An aspartate ends the target chain, just past a β-strand that lies beside helices rich in isoleucine. This is the site where a nanobody is modelled against the RNA-binding protein KhpA from Lentisphaera. All structures and outcomes here are computed predictions, with no experimental check.

Target: MLSFLKKLFGLESSNAGDFYPQPVGGDEDLVQLVKFMVVRMVDEPEAVQVRGENNDKGFQITVKCNQSDIGKIIGKAGKNIQALRALVSGAGVRGSRRVSVEIED

Starting nanobody: QVQLVESGGGLVQAGGSLRLSCAASGILSRIKSYGWYRQAPGKERELVAGIFTKSGRTYYADSVKGRFTISRDNAKNTVYLQMNSLKPEDTAVYYCAASESTFFGGDYWGQGTQVTVSS

Predicted structure:
């Protein structure tokens, strides 16, 4: 967890001698963060799919889940989805673009 | 440039029913979701029900599942909340909301309509 967060916020130092390309920005890390959180909120984690895509407004992360689990992701008074959006938005600021989370419609 | 006008609130006995309406007007092409929220005195506003404009899929808070139904008439640009088996704890001001996101509100709000459920 801590190592993942360091990488997400750009705190991971590169080691000398790496030939492999670094992951493209933080986009896949953000998608995995959202998936990590969502699968722990729902009753049917095997049905959760999370994907990211660029659009004209920035990077959009879309969550697909069983209909019965939409309320679990939103949470009481919307607090789960608000917290998830705040975390993702904060992580995306260093990339100088908007990052959003949506439920697949 | 979206306006929302609620109607249908009022006083009703416990066990009764009400149907709220929310007439939407203006530029609606970017609206992805509608929601009904409520706020009881001294409490925070809470999401009660939501509907996606593309799929028509719905969301309900646990406290109203099986009793409330959200629906939408595209031809009239109107969102409804059918409230059945009403309880005194359902007493609140009910607000219609619309959003350009899938979170059932936050961008546009109606003025609210009072619902009072007497025991």
């Amino acid at each position: 967890m801590l190592s993942f967060l360091k990488k997400l916020f750009g705190l991971e130092s590169s080691n000398a001698g790496d030939f492999y390309p670094q992951p493209v920005g933080g986009d896949e890390d953000l998608v995995q963060l959202v998936k990590f959180m969502v699968v722990r909120m729902v009753d049917e984690p095997e049905a959760v799919q999370v994907r990211g895509e660029n659009n004209d407004k920035g990077f959009q992360i879309t969550v697909k889940c069983n209909q019965s689990d939409i309320g679990k992701i939103i949470g009481k008074a919307g607090k789960n989805i608000q917290a998830l959006r705040a975390l993702v938005s904060g992580a995306g600021v260093r990339g100088s673009r908007r990052v959003s989370v949506e439920i697949e419609d | 440039q979206v306006q929302l006008v609620e109607s249908g609130g009022g006083l009703v006995q416990a066990g009764g029913s009400l149907r709220l309406s929310c007439a939407a007007s203006g530029i609606l092409s970017r609206i992805k979701s509608y929601g009904w929220y409520r706020q009881a005195p001294g409490k925070e506003r809470e999401l009660v029900a939501g509907i996606f404009t593309k799929s028509g899929r719905t969301y309900y808070a646990d406290s109203v599942k099986g009793r409330f139904t959200i629906s939408r008439d595209n031809a009239k640009n109107t969102v409804y909340l059918q409230m059945n088996s009403l309880k005194p704890e359902d007493t609140a001001v009910y607000y219609c909301a619309a959003s350009e996101s899938t979170f059932f509100g936050g961008d546009y709000w109606g003025q609210g309509t009072q619902v009072t459920v007497s025991s």

Numbering is sequential along each chain, not by an antibody scheme. At the start, the binder's CDR2 meets the target's terminal D105 and helical Q67, I70 and G71. CDR3 lies along target strand residues V101 to I103 and reaches helical I74, I81 and R85. Each trial mutates the baseline, the best design so far. Mutations are always in the binder, and the residues they contact are the target's.

## Trial 1

The mutations are R57K, S101T and T102K. R57 in CDR2 hydrogen-bonds to Q67 and the E104 backbone. In CDR3, S101 grazes E102, while T102 hydrogen-bonds to E102 and the I103 backbone. This variant is a weaker predicted binder than the baseline. It has no reliable pose, but losing the T102 hydroxyl may matter.

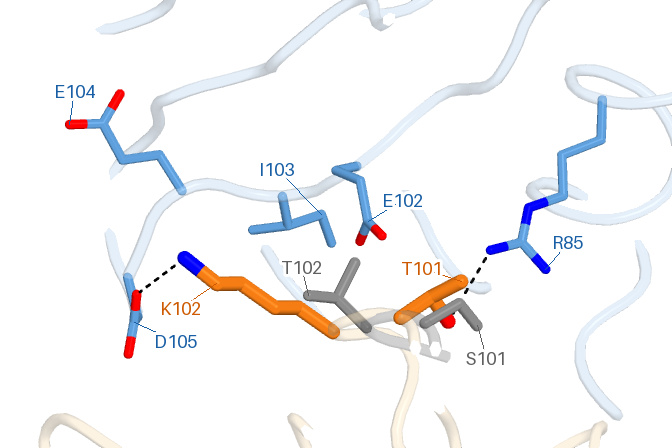
T102K and S101T near target E102, I103 and D105, with old side chains gray, new ones orange and target residues blue. These views use one predicted model apiece and draw its polar contacts as dashes; the discussion ignores those that don't recur across predictions.

## Trial 2

R57S and T102D replace the same two hydrogen-bonding residues. Flag on this pair: a possible large affinity loss. The model cannot place the binder with confidence. Aspartate would sit beside the acidic E102, so repulsion is a plausible cause.

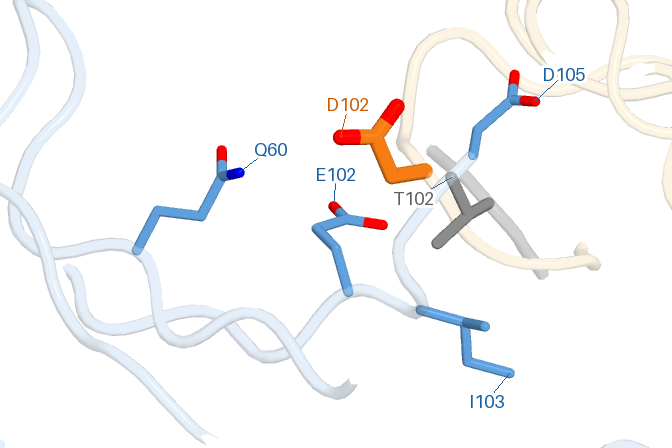
T102D near target E102, I103 and D105, with the variant laid onto the baseline pose.

## Trial 3

K54N and S101N alter residues that only brush D105 and E102, and F104M replaces a CDR3 ring resting on I74. The model expects binding to fall. No dependable pose emerges. F104 has the most substantial contact of the three, making flexible methionine a suspect.

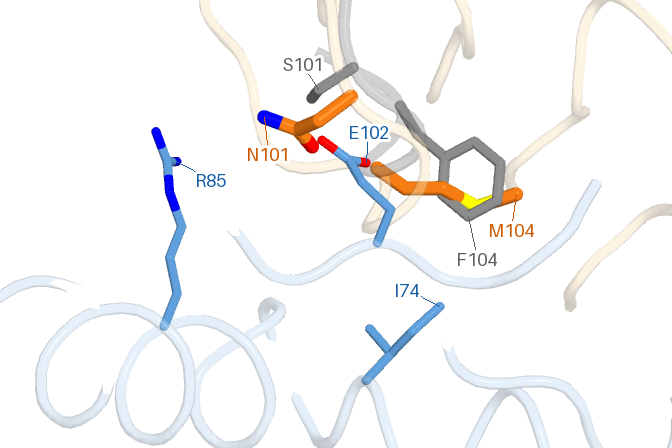
F104M and S101N with target I74, R85 and E102.

## Trial 4

R57Q shortens the side chain that reaches Q67 and E104, and T102L removes the hydroxyl facing the target strand. Predicted verdict: a large loss. The binding mode is uncertain, but leucine's side chain cannot hydrogen-bond, which probably suits this polar edge poorly.

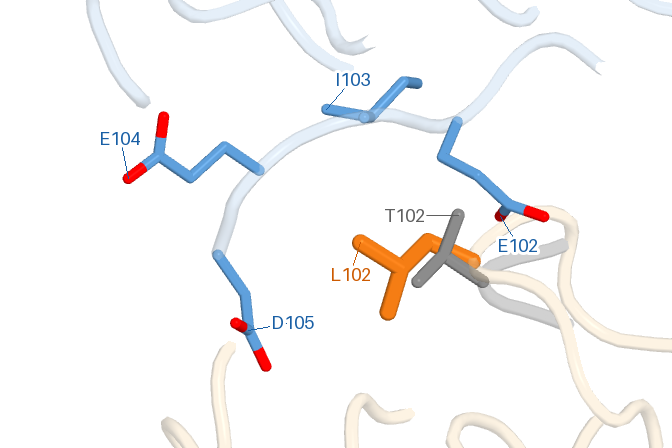
T102L beside target E102 to D105.

## Trial 5

F52L trims a CDR2 ring lying against D105, and T102W puts an indole where threonine bonds to the strand. The variant is predicted to bind far more weakly than the baseline. No convincing pose is found. Tryptophan may be too bulky to let CDR3 approach the strand.

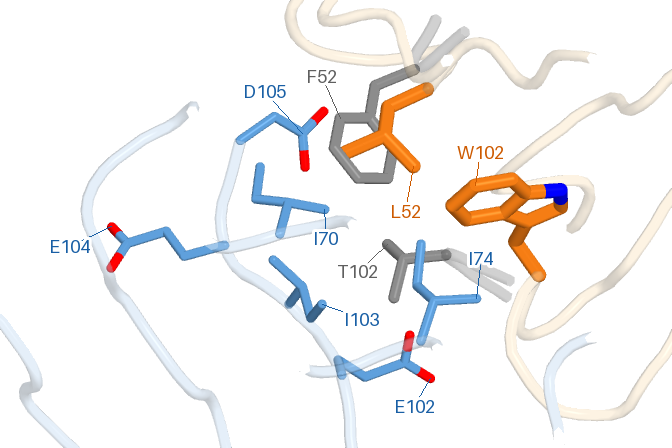
T102W and F52L with target I70, I74 and E102 to D105.

## Trial 6

F52L, at the D105 contact, is now paired with F103W. F103 in CDR3 sits between helix and strand, against I81, R85 and V101 to I103. Flag on this pair: a possible affinity gain. Both mutations enter the baseline.

L52 still touches D105, W103 rests on I81 and R85, and R57 adds a hydrogen bond to the C65 backbone. The larger ring may suit the hydrophobic surface, although it has fewer partners here, so contacts do not fully explain the gain. That F52L is tolerated points to T102W as the problem in trial 5.

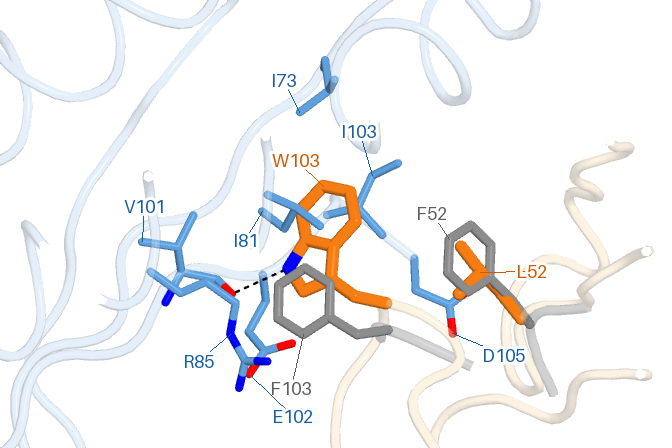
F103W and F52L with target I73, I81, R85, V101 to I103 and D105.

## Trial 7

The mutations are T53K, R57Y and F104L. T53 skims D105, R57 bonds to Q67 and the C65 and E104 backbones, and F104 lies on I74. The model expects binding to drop.

The binder shifts: Y57 settles on G71 and I74, K53 still skims D105, and L104 has no lasting contact. Binder D62 gains a salt bridge to K76, but S55, T58 and Y59 each lose a contact. The new interactions apparently do not repay those lost.

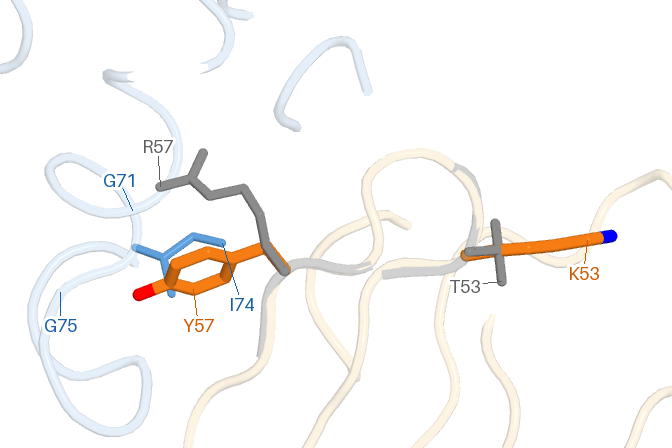
R57Y and T53K with target G71, I74 and G75, the old binder laid onto the new pose.

## Trial 8

K32A, K54Y and F104D come together. K32 in CDR1 grazes Q60 and D105, K54 touches D105 and bonds to it through its backbone, and F104 covers I74. Computed verdict: a large loss. The pose is unresolved. A carboxylate against isoleucine is likely costly, and removing two lysines may weaken attraction to the acidic terminus.

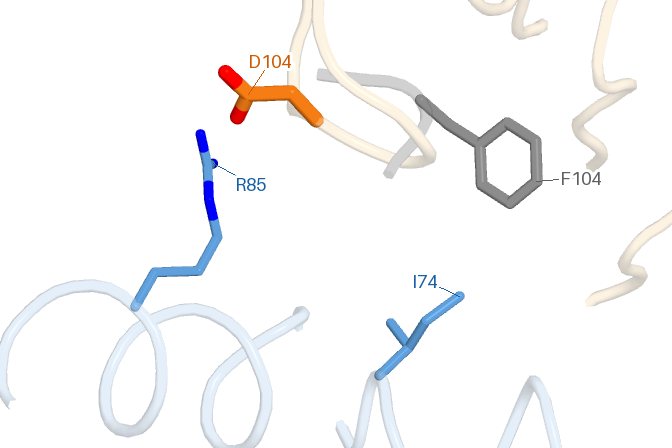
F104D with target I74 and R85, the variant laid onto the baseline pose.

## Trial 9

L52R and S55G change two contacts with D105, the serine's including hydrogen bonds, and T102F changes the residue bonded to E102 and I103. This is a much weaker predicted binder than the baseline. With no trustworthy pose, one can only infer that losing two hydroxyls and adding bulk at the strand hurts.

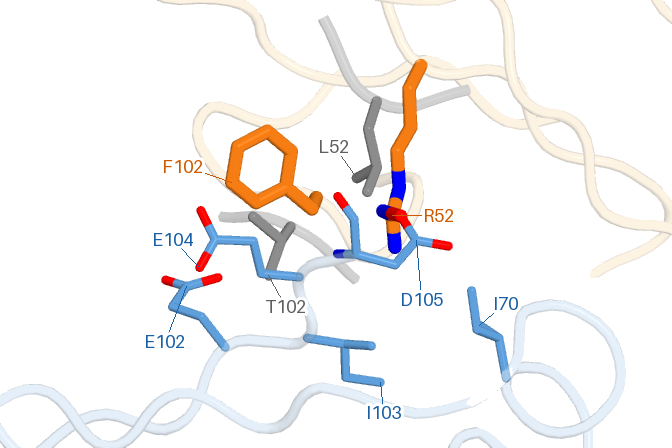
T102F and L52R with target I70 and E102 to D105.

## Trial 10

L52G removes a side chain lying against D105, and T53V alters one that hardly reaches it. Flag here: a possible affinity loss. G52 only brushes D105 and V53 makes no stable contact, while binder K54 and S55 lose their backbone hydrogen bonds to D105. Leucine probably helps hold CDR2 in place.

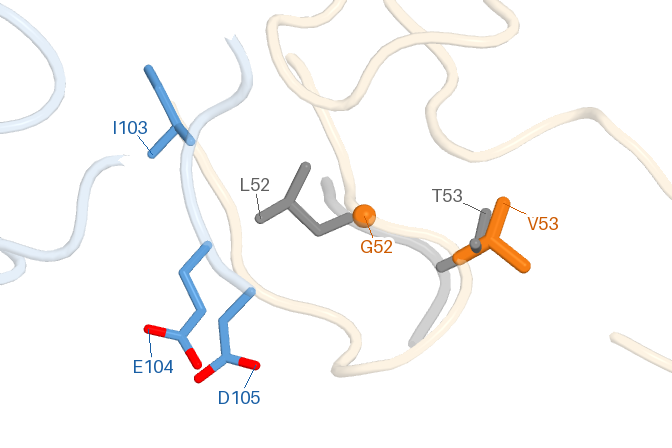
L52G and T53V near target I103, E104 and D105.

## Trial 11

The mutations are K54Q, R57T and T102S. K54 contacts D105, R57 bonds to C65, Q67 and E104, and T102 bonds to E102 and I103. The model expects binding to rise, and all three are carried forward.

The pose moves. S102 keeps the strand hydrogen bonds, T57 bonds to D105, and Q54 leaves the interface. Binder K32 forms a salt bridge with E102, and framework Y37 and E44 reach I74 and K76. S55 loses part of its D105 contact, but binder R30 is no longer near the like-charged target K57. Small hydroxyl side chains may permit a better fit, though no single mutation can be credited.

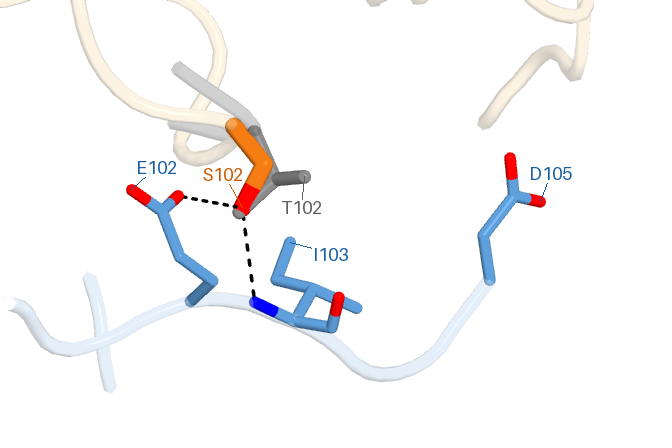
T102S with target E102, I103 and D105.

## Trial 12

T57N replaces a hydrogen-bond partner of D105. W103Y replaces a ring that now contacts V63, I73, I74, I81 and V101 to I103, and bonds to the V101 backbone. Predicted verdict: a large loss. The model settles on no clear pose. Tyrosine probably fills this pocket less well and brings a hydroxyl among nonpolar groups.

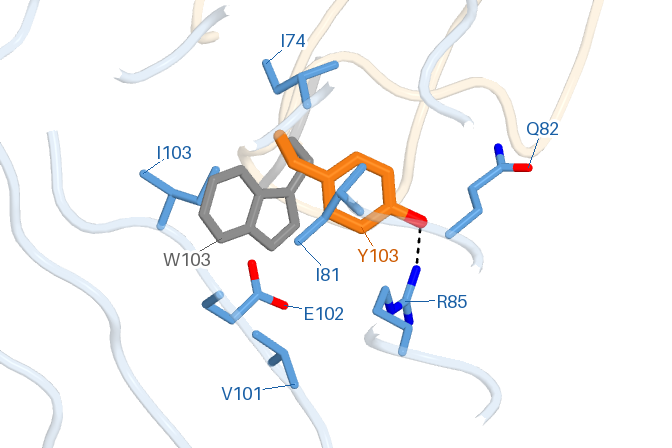
W103Y with target I74, I81, R85 and V101 to I103.

## Trial 13

L28I and K32H in CDR1 accompany T53V in CDR2. Of the old residues, only K32 has a persistent contact, its salt bridge to E102. The variant is a stronger predicted binder and becomes the baseline.

None of the new residues holds a target contact, so the interface does not explain the gain; loop shape might. T53V's presence here makes L52G the likelier cause in trial 10, although the pose has since changed.

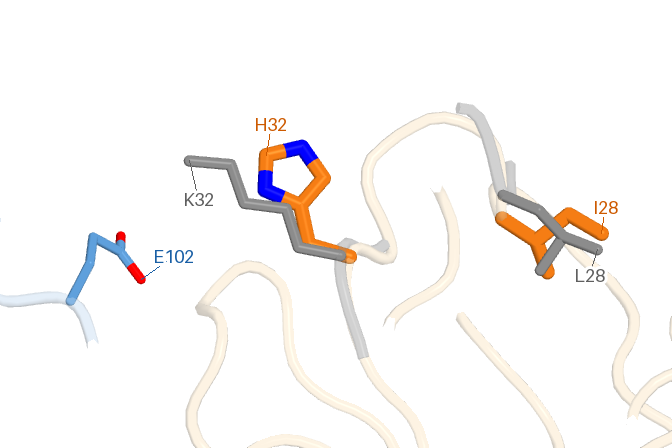
K32H and L28I with target E102.

## Trial 14

S55G removes a hydroxyl bonded to D105, and F104A removes a ring that now rests on I70. Flag on this pair: a possible large drop in affinity. No firm pose results, plausibly because polar and hydrophobic supports go at once.

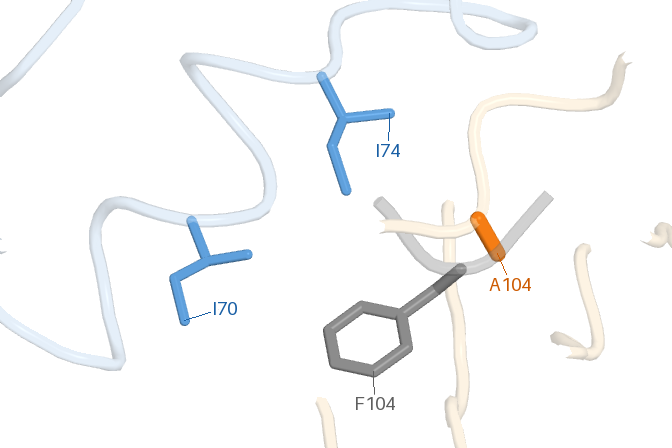
F104A with target I70 and I74, the variant laid onto the baseline pose.

## Trial 15

The mutations are R30D, T57R and W103Y. R30 has no regular contact, T57 bonds to D105, and W103 fills the pocket between helices and strand. The model expects binding to fall sharply and gives no reliable pose. W103Y is again suspect, but both of its trials also replace T57.

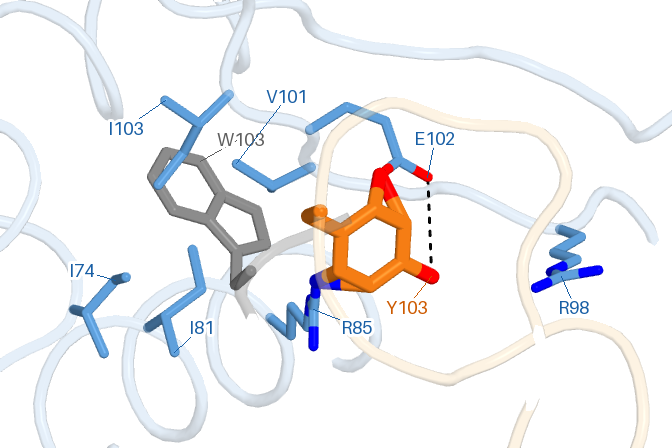
W103Y with target I74, I81, R85, R98 and V101 to I103.

## Trial 16

L52K, S55D and Y59F all lie in CDR2. L52 touches D105, S55 bonds to it, and Y59 lies on Q67 and I70. Computed verdict: a large loss.

K52 gains a salt bridge to D105 and binder S101 bonds to R85. However, D55 loses contact, F59 keeps only Q67, and binder R45 loses its backbone bond with A77. Repulsion between D55 and D105 may contribute, and the salt bridge evidently does not compensate.

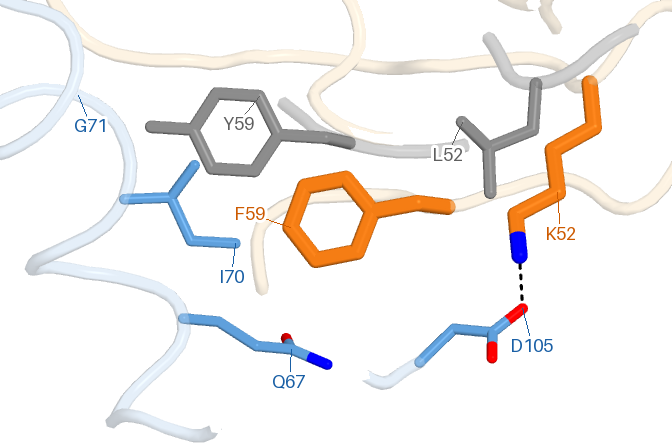
Y59F and L52K with target Q67, I70, G71 and D105.

## Trial 17

L52Y enlarges the residue against D105, and G106E adds a side chain to a CDR3 glycine whose backbone bonds to Q82. The variant is predicted to be a far weaker binder. Its placement is uncertain. Glutamate may crowd the helix or disfavor a turn that glycine allows.

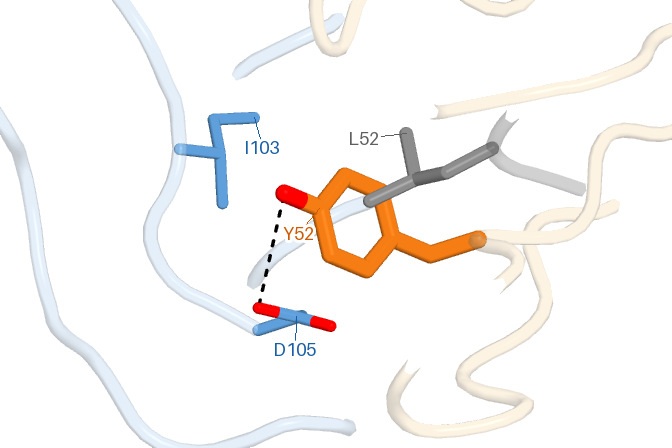
L52Y beside target I103 and D105.

## What the target wants

The best design is that of trial 13, carrying L28I, K32H, F52L, T53V, K54Q, R57T, T102S and F103W. It is predicted to bind far better than the start, with moderate confidence in the interface.

Final nanobody: QVQLVESGGGLVQAGGSLRLSCAASGIISRIHSYGWYRQAPGKERELVAGILVQSGTTYYADSVKGRFTISRDNAKNTVYLQMNSLKPEDTAVYYCAASESSWFGGDYWGQGTQVTVSS

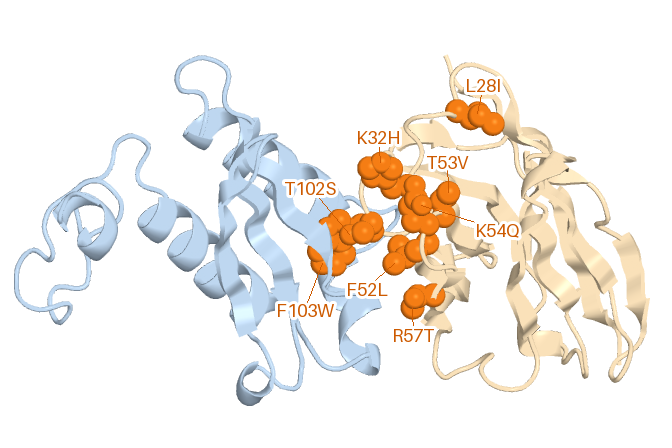
The final complex, with the target pale blue, the binder pale orange and side chains that differ from the start as orange spheres.

The predictions favor a large hydrophobic ring at binder position 103, with tryptophan filling the pocket around target V63, I73, I74, I81 and I103. Beside it they favor a small hydroxyl residue at 102 to bond with the target strand. Binder F104 and Y59 cover target I70, while the compact L52 and the hydroxyls of S55 and T57 hold target D105. At the rim, binder G106 bonds to Q82, D107 pairs with R85, and framework E44 and R45 meet target K76 and A77.

The predictions disfavor bulky or charged residues at binder 102, tyrosine at 103, nonaromatic residues at 104, and glycine or aspartate at 55. An extra salt bridge is no guarantee of better predicted binding. Every trial combines mutations, so these preferences are inferences, best supported where a pattern recurs, as at 102 and 104.